User: A tryptophan on a helix of this cyclophilin-like fold protein from Lactobacillaceae marks the site for a 79-residue minibinder. How do the two meet?

Target: MKLRYQEESFPLVVNPDFEKQVLLKLPLTLTFKLNGGHEYFGQLPTTIDYSADLTGKVAAGGIYFFQDWQAFSLNFGDQDISPYQVSRLGSFPTEFLPILQKKTDSLELTLIE

Starting binder: MTPADERARRRLAFFEYFGFKKGLSSYAGEDLAEQISWIEEIVLPELEEILGQASDEELKALIRDTQRRFRRLAAELRQ

Here is the predicted structure of the unmutated complex.
């Protein structure tokens, strides 16, 4: 799947078991909100059941899923959120990091096939 | 207890932990503007949402108390 920002698309590496649950809902335009100085998250409009690869430590460049919030997260900074845990889904391209690191309050991003 | 009340209790616990127990800098970083933004743009709106969904009266009282505490914290950070 890919992430579209304005006129550009960025290929994402996402775990296939998560990806297959969301593919039928694409395209999805979400408002991603700046959260905690280290991530942007968008809430999915439908329940996704995915809880593999749990971690309390998130890293810049990583894509994460917090099931309790149905939050699809793009991390641009490292953070230790223990004892809370999120599922690591994969990664986004390094060239997208500077866009996130501008720390604009929110971003309109579209998830596409 | 309803599934909505269970979610609300978990979200309250999350905000309580990072806001008051472990501390704001452990989640929102060291920058005061970012800490205030986290409270005002993430925490307070979410607390309002779960308040509107909650059915248990004791839980509603806890949510309202948490809202007051976070509003006070944001005001103190601005000084």
């Amino acid at each position: 799947m890919k992430l579209r920002y304005q006129e550009e698309s960025f290929p994402l590496v996402v775990n296939p078991d998560f990806e297959k649950q969301v593919l039928l809902k694409l395209p999805l335009t979400l408002t991603f909100k700046l959260n905690g100085g280290h991530e942007y998250f968008g809430q999915l409009p439908t329940t996704i059941d995915y809880s593999a690869d749990l971690t309390g430590k998130v890293a810049a460049g990583g894509i994460y899923f917090f099931q309790d919030w149905q939050a699809f997260s793009l991390n641009f900074g490292d953070q230790d959120i223990s004892p809370y845990q999120v599922s690591r889904l994969g990664s986004f391209p390094t060239e997208f990091l500077p866009i996130l690191q501008k720390k604009t309050d929110s971003l309109e991003l579209t998830l596409i096939e | 207890m309803t599934p909505a009340d269970e979610r609300a209790r978990r979200r309250l616990a999350f905000f309580e932990y990072f806001g008051f127990k472990k501390g704001l800098s452990s989640y929102a970083g060291e920058d005061l503007a970012e800490q205030i933004s986290w409270i005002e743009e993430i925490v307070l709106p979410e607390l309002e949402e779960i308040l509107g969904q909650a059915s248990d009266e004791e839980l509603k009282a806890l949510i309202r108390d948490t809202q007051r505490r976070f509003r006070r914290l944001a005001a103190e950070l601005r000084q």

Model: The structures and binding effects described here, however plausible, are predictions and not measurements. That tryptophan is the target's Trp69. The binder's first helix sets aromatic side chains against it and the target's Tyr84 loop, with arginines beside target Asp68. The second helix brings a tyrosine to target Asn35, and the third lies across the target's strands.

User: The first mutant has valine in place of the binder's Ala28 and asparagine in place of its Glu41. Is binding diminished?

Model: No, predicted binding is enhanced. Position 28, on the second helix, only grazes target Gly36 either way, and position 41, on the third, has no lasting partner. These contacts don't explain the gain. Both swaps enter the baseline, the best design so far, from which the next mutant is made.

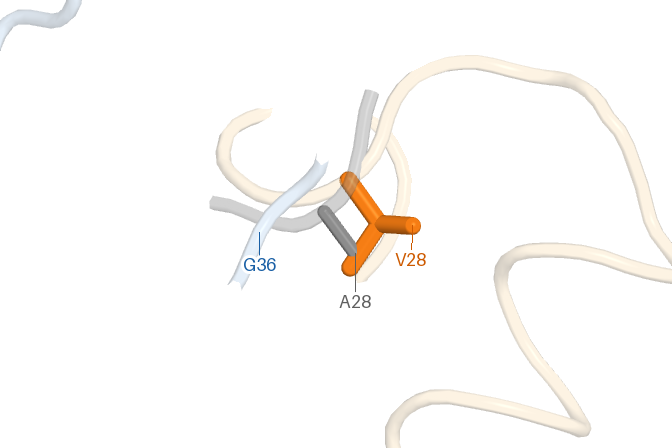
Valine in place of Ala28 near target Gly36, with the old side chain gray, the new one orange and the target blue. In every panel, a dashed line is a polar contact in that particular model; the description keeps to bonds found in a majority of the models.

User: How is the favourability of binding affected by aspartate in place of Ile42 and leucine in place of Glu46?

Model: It is predicted to drop sharply, and no reliable bound arrangement emerges. On the third helix, Ile42 rests against target Lys33 and Phe41, while Glu46 only skims the surface. A charge in that nonpolar contact may be costly, but the swaps aren't separated. Neither is kept.

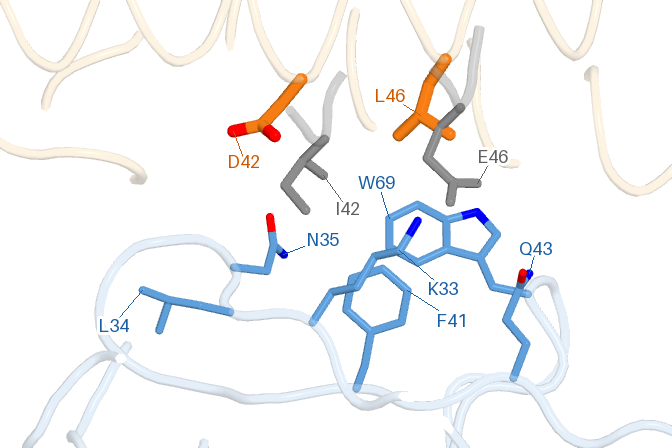
Aspartate in place of Ile42 and leucine in place of Glu46, with target Lys33, Phe41 and Trp69.

User: What follows from tryptophan in place of Phe14 and arginine in place of Tyr17?

Model: Decline, predicted to be large. On the first helix, Phe14 bridges target Trp69 and Tyr84, whereas tryptophan leaves Trp69 for target Phe66 and Ile81. Arginine keeps the tyrosine's contacts with target Pro83 and Tyr84 and hydrogen bonds to the neighbouring Ser82 backbone. New contacts need not mean a better design.

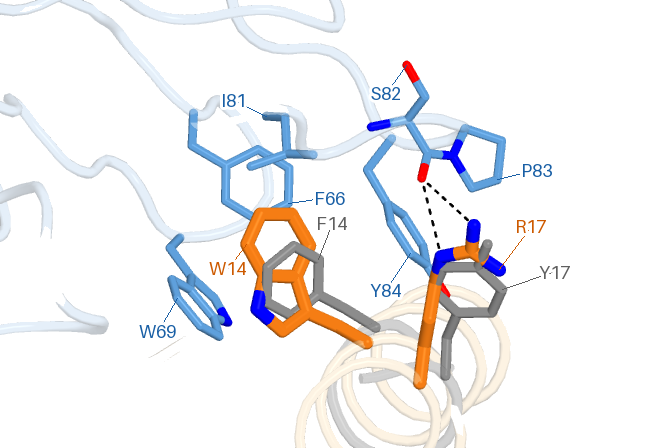
Tryptophan in place of Phe14 and arginine in place of Tyr17, with target Trp69, Pro83 and Tyr84.

User: Will the target be bound less tightly with phenylalanine in place of Ar10's arginine and arginine in place of Glu34?

Model: Yes, far less tightly by prediction, with the binder's placement uncertain. In the baseline, Arg10 forms a salt bridge with target Asp68, as Glu34 does with target Lys103. One swap removes a charge and the other reverses one, so either could be responsible.

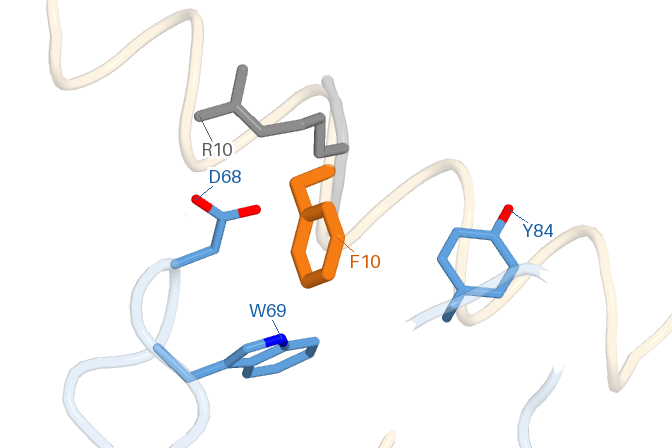
Phenylalanine in place of Arg10, overlaid on the earlier design's pose, with target Asp68, Trp69 and Tyr84.

User: Suppose it has glutamate in place of both Lys21 and Gln53. Is it a poorer binder?

Model: No, it is predicted to be a better one, and both swaps join the baseline. These positions, on the first and third helices, make no sustained contact before or after. The binder becomes more negative, but the contacts offer no explanation.

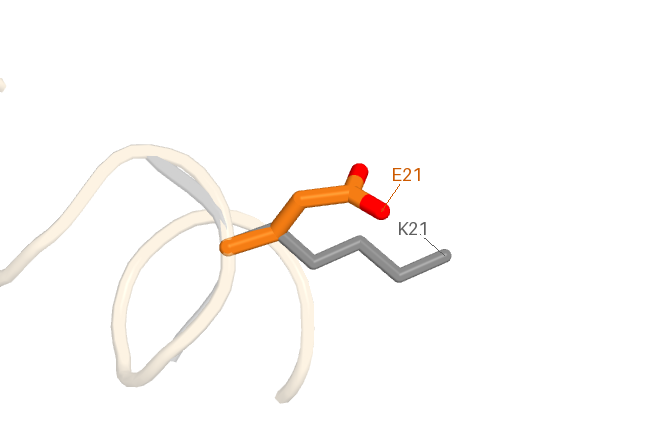
Glutamate in place of Lys21, with no target residue near enough to draw.

User: Is binding diminished with just arginine in place of Tyr17?

Model: Yes, predicted binding is greatly diminished, and the mutant has no dependable docking position. Tyr17 lies against target Pro83 and Tyr84. A flat ring probably suits those ring surfaces better than a flexible, charged chain does.

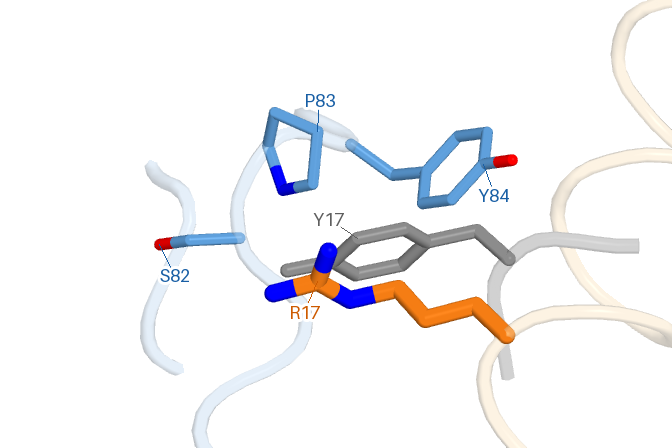
Arginine in place of Tyr17, with target Ser82, Pro83 and Tyr84.

User: What happens to the favourability of binding with isoleucine in place of Phe14 and tyrosine in place of Phe18?

Model: It falls steeply in the prediction, leaving the new contacts uncertain. Phe14 touches target Trp69 and Tyr84, while Phe18, a helical turn along, touches target Ile81 and Tyr84. Losing the first ring could hurt, as could burying a hydroxyl on the second.

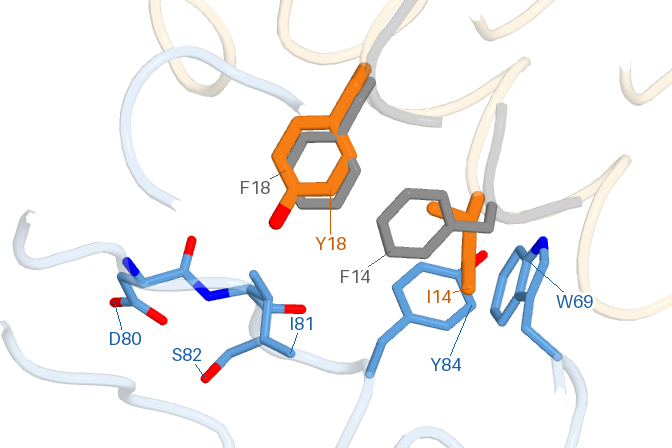
Isoleucine in place of Phe14 and tyrosine in place of Phe18, overlaid on the earlier pose, with target Trp69, Ile81 and Tyr84.

User: Give a verdict on the effect of aspartate in place of Glu46.

Model: Improvement, as predicted. The baseline's glutamate leans on target Trp69, whereas aspartate hydrogen bonds to it. The shorter chain plausibly positions its carboxylate better for the indole NH. Binder Arg11 also gains a hydrogen bond to the backbone of target Asp68. Asp46 joins the baseline.

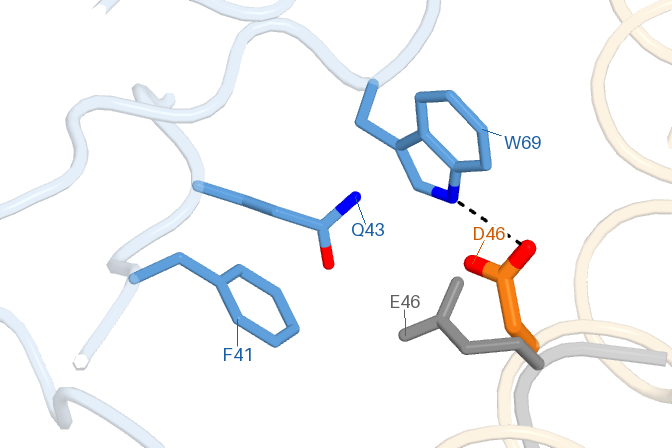
Aspartate in place of Glu46, with target Phe41, Gln43 and Trp69.

User: Is the target held less tightly with leucine in place of Phe14?

Model: Yes, much less tightly, as modelled. Leucine keeps target Tyr84 but trades target Trp69 for Phe66, and the binder's arginines lose contacts with target Asp68. New hydrogen bonds elsewhere don't compensate. Being hydrophobic is apparently not enough here, and phenylalanine's shape seems to matter.

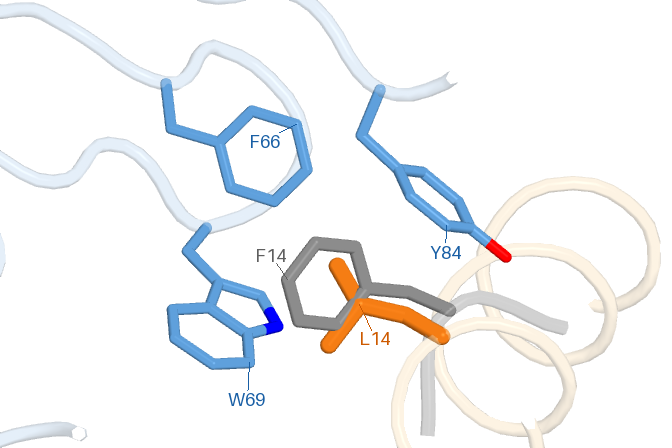
Leucine in place of Phe14, with target Phe66, Trp69 and Tyr84.

User: Would histidine in place of Tyr27 and valine in place of Asp46 make a poorer binder?

Model: Yes, a far poorer one is predicted. Histidine keeps the backbone hydrogen bond to target Gln79, but loses the tyrosine's bond to target Asn35 and its fit against target Gly36 and His38. Valine touches target Trp69 without hydrogen bonding to it. Either loss could matter.

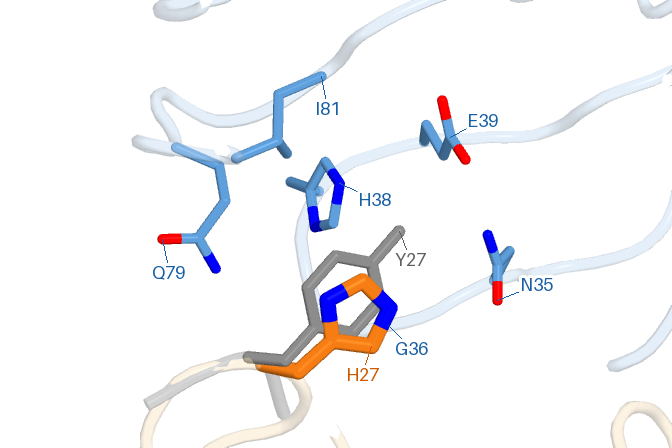
Histidine in place of Tyr27, with target Asn35, Gly36, His38 and Gln79.

User: Does phenylalanine in place of Tyr27 diminish binding?

Model: No, predicted binding is about the same. The hydrogen bond to target Asn35 goes, but the ring nestles against that residue and target Gly36 and His38, suggesting the hydroxyl is dispensable. With no clear gain, the baseline keeps tyrosine.

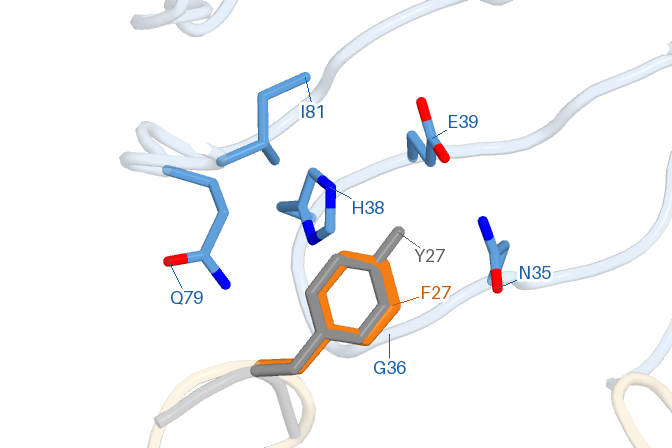
Phenylalanine in place of Tyr27, with target Asn35, Gly36 and His38.

User: How does the favourability of binding respond to alanine in place of Phe15 and aspartate in place of Glu30?

Model: It is computed to be essentially unaffected. Alanine gives up Phe15's contact with target Trp69, and position 30, in a loop, has no regular partner either way. That ring seems to contribute little. Neither swap is kept.

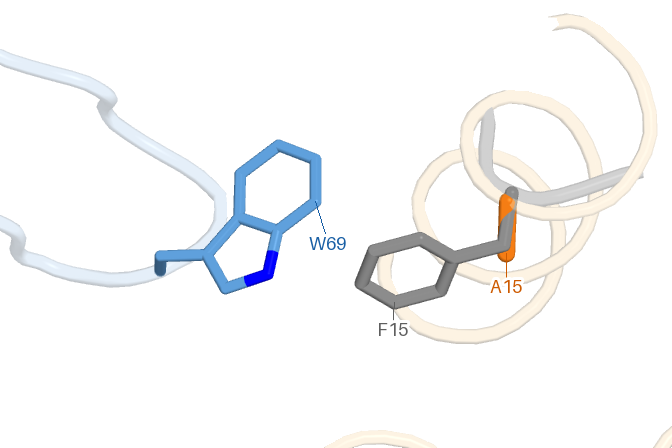
Alanine in place of Phe15, with target Trp69.

User: What verdict describes serine in place of Phe14 with phenylalanine in place of Tyr27?

Model: Decline, and a steep one in the prediction, with no trustworthy picture of the complex. The swap at 27 is tolerated alone, so suspicion falls on serine, probably too small and polar to span target Trp69 and Tyr84.

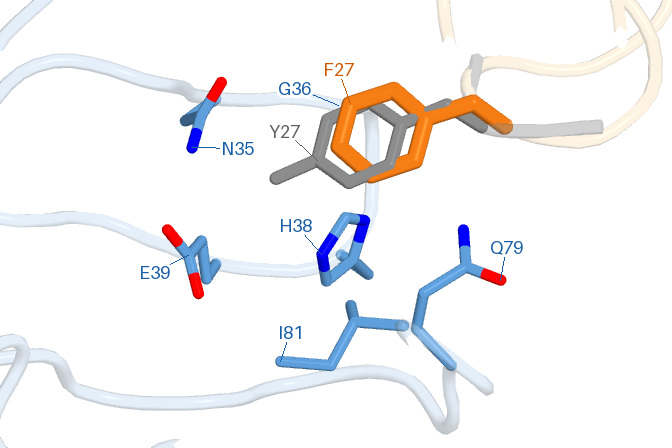
Phenylalanine in place of Tyr27, overlaid on the earlier pose, with target Asn35, His38 and Gln79.

User: Will binding be looser with valine in place of Phe14 and serine in place of Tyr17?

Model: Yes, it is expected to be far looser. Valine still reaches target Trp69 and Tyr84, but serine loses hold of target Pro83 and Tyr84. Binder Ala13 and Phe18 lose their contacts with that tyrosine too. The grip on this loop appears to suffer, though neither swap can be singled out.

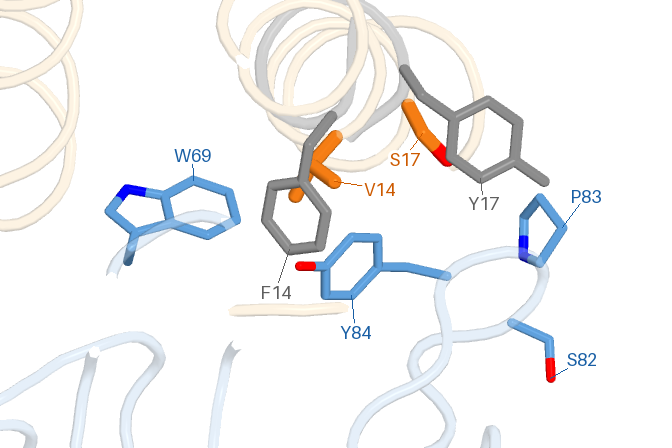
Valine in place of Phe14 and serine in place of Tyr17, with target Trp69, Pro83 and Tyr84.

User: Suppose leucine stands in place of Ser26. Is the binder poorer?

Model: No, it is predicted to be about as good. Serine, on the second helix, brushes target Gln79. Leucine hydrogen bonds to it through the backbone, which gives the larger side chain no evident job. The baseline stands.

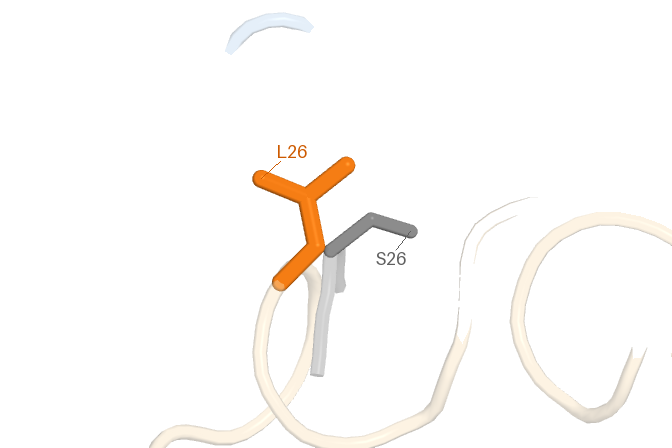
Leucine in place of Ser26, with no target residue near enough to draw.

User: Is binding diminished by valine in place of Arg11?

Model: Yes, severely, according to the prediction. From the first helix, arginine lies against target Asp68 and Trp69 and hydrogen bonds to the Asp68 backbone. Valine retains only the Trp69 contact. Although binder Arg7 picks up a bond to that backbone, position 11 seems to need arginine's reach and polar tip.

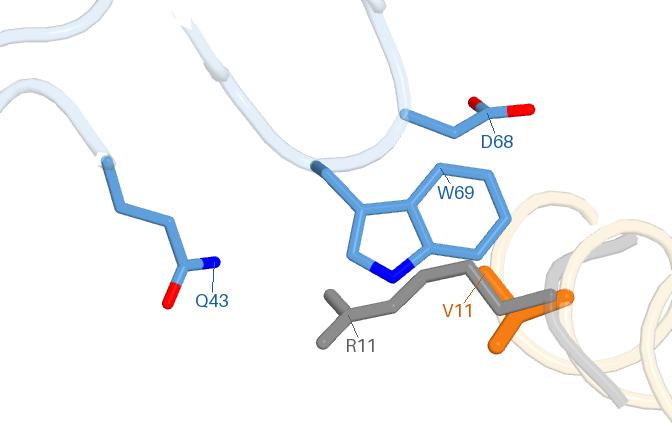
Valine in place of Arg11, with target Gln43, Asp68 and Trp69.

User: How is the favourability of binding affected by tyrosine in place of Ala13?

Model: It hardly moves in the prediction. Either residue hydrogen bonds to target Tyr84 through its backbone, which may be why the side chain makes little difference. Alanine stays.

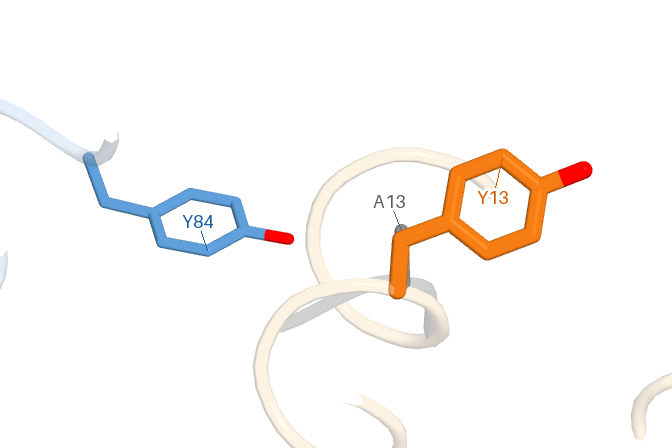
Tyrosine in place of Ala13, with target Tyr84.

User: What comes of phenylalanine in place of Arg11 and valine in place of Tyr17?

Model: Decline, computed to be large. Phenylalanine touches target Asp68 and Trp69 but cannot supply arginine's hydrogen bond. Valine falls short of target Pro83 and Tyr84, and binder Ala13 and Phe18 also lose that tyrosine. Both swaps may contribute.

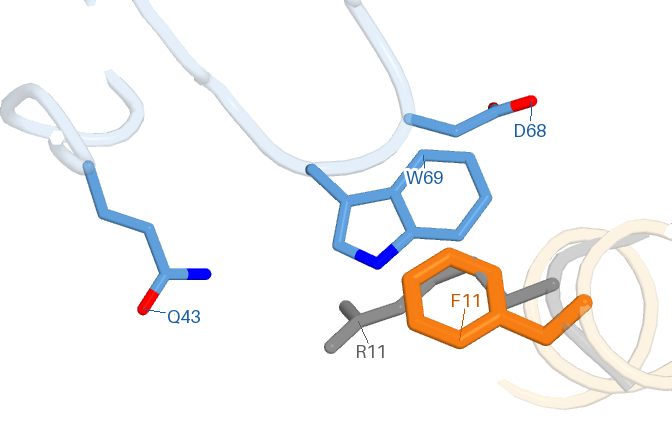
Phenylalanine in place of Arg11, with target Gln43, Asp68 and Trp69.

User: Will the target be bound less tightly with methionine in place of Phe15?

Model: No, about equally tightly, as modelled. Methionine takes over the contact with target Trp69. Together with the alanine result, this suggests a permissive position. The swap isn't kept.

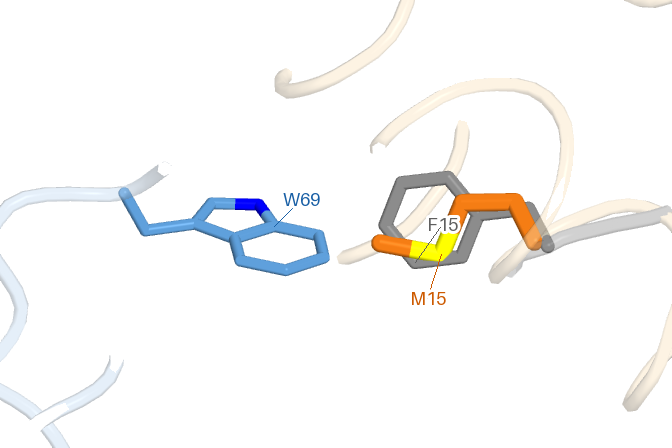
Methionine in place of Phe15, with target Trp69.

User: Which design comes out best overall?

Model: The baseline carrying Glu21, Val28, Asn41, Asp46 and Glu53, which is predicted to bind far better than the start. Of these, only Asp46 makes a steady target contact.

Its sequence: MTPADERARRRLAFFEYFGFEKGLSSYVGEDLAEQISWIENIVLPDLEEILGEASDEELKALIRDTQRRFRRLAAELRQ

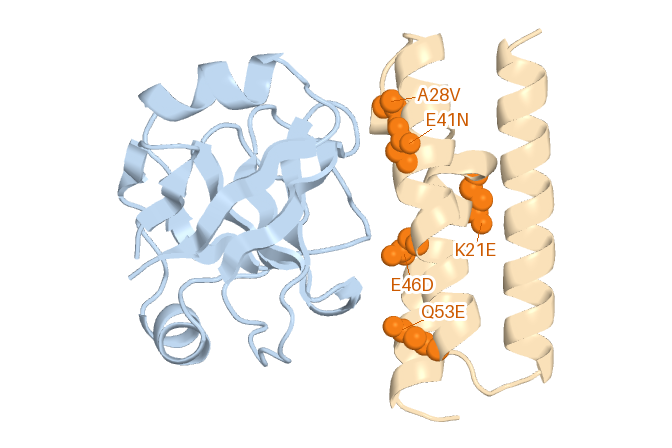
The final complex, with the target pale blue, the binder pale orange and side chains that differ from the start as orange spheres.

User: So what does this target want from a binder?

Model: The predictions favour phenylalanine at binder position 14, spanning target Trp69 and Tyr84, tyrosine at 17, against target Pro83 and Tyr84, and arginine at 11, reaching the backbone of target Asp68. Aspartate at 46 suits target Trp69, and either tyrosine or phenylalanine serves at 27. Single swaps support each of these.

They also favour keeping the binder's charged Arg10 and Glu34 and nonpolar Phe18 and Ile42, though that evidence comes only from paired swaps. Binder positions 13, 15 and 26 tolerate the changes tried. What they disfavour is resizing Phe14, removing the ring of Tyr17 or making position 11 nonpolar, even when new contacts appear elsewhere.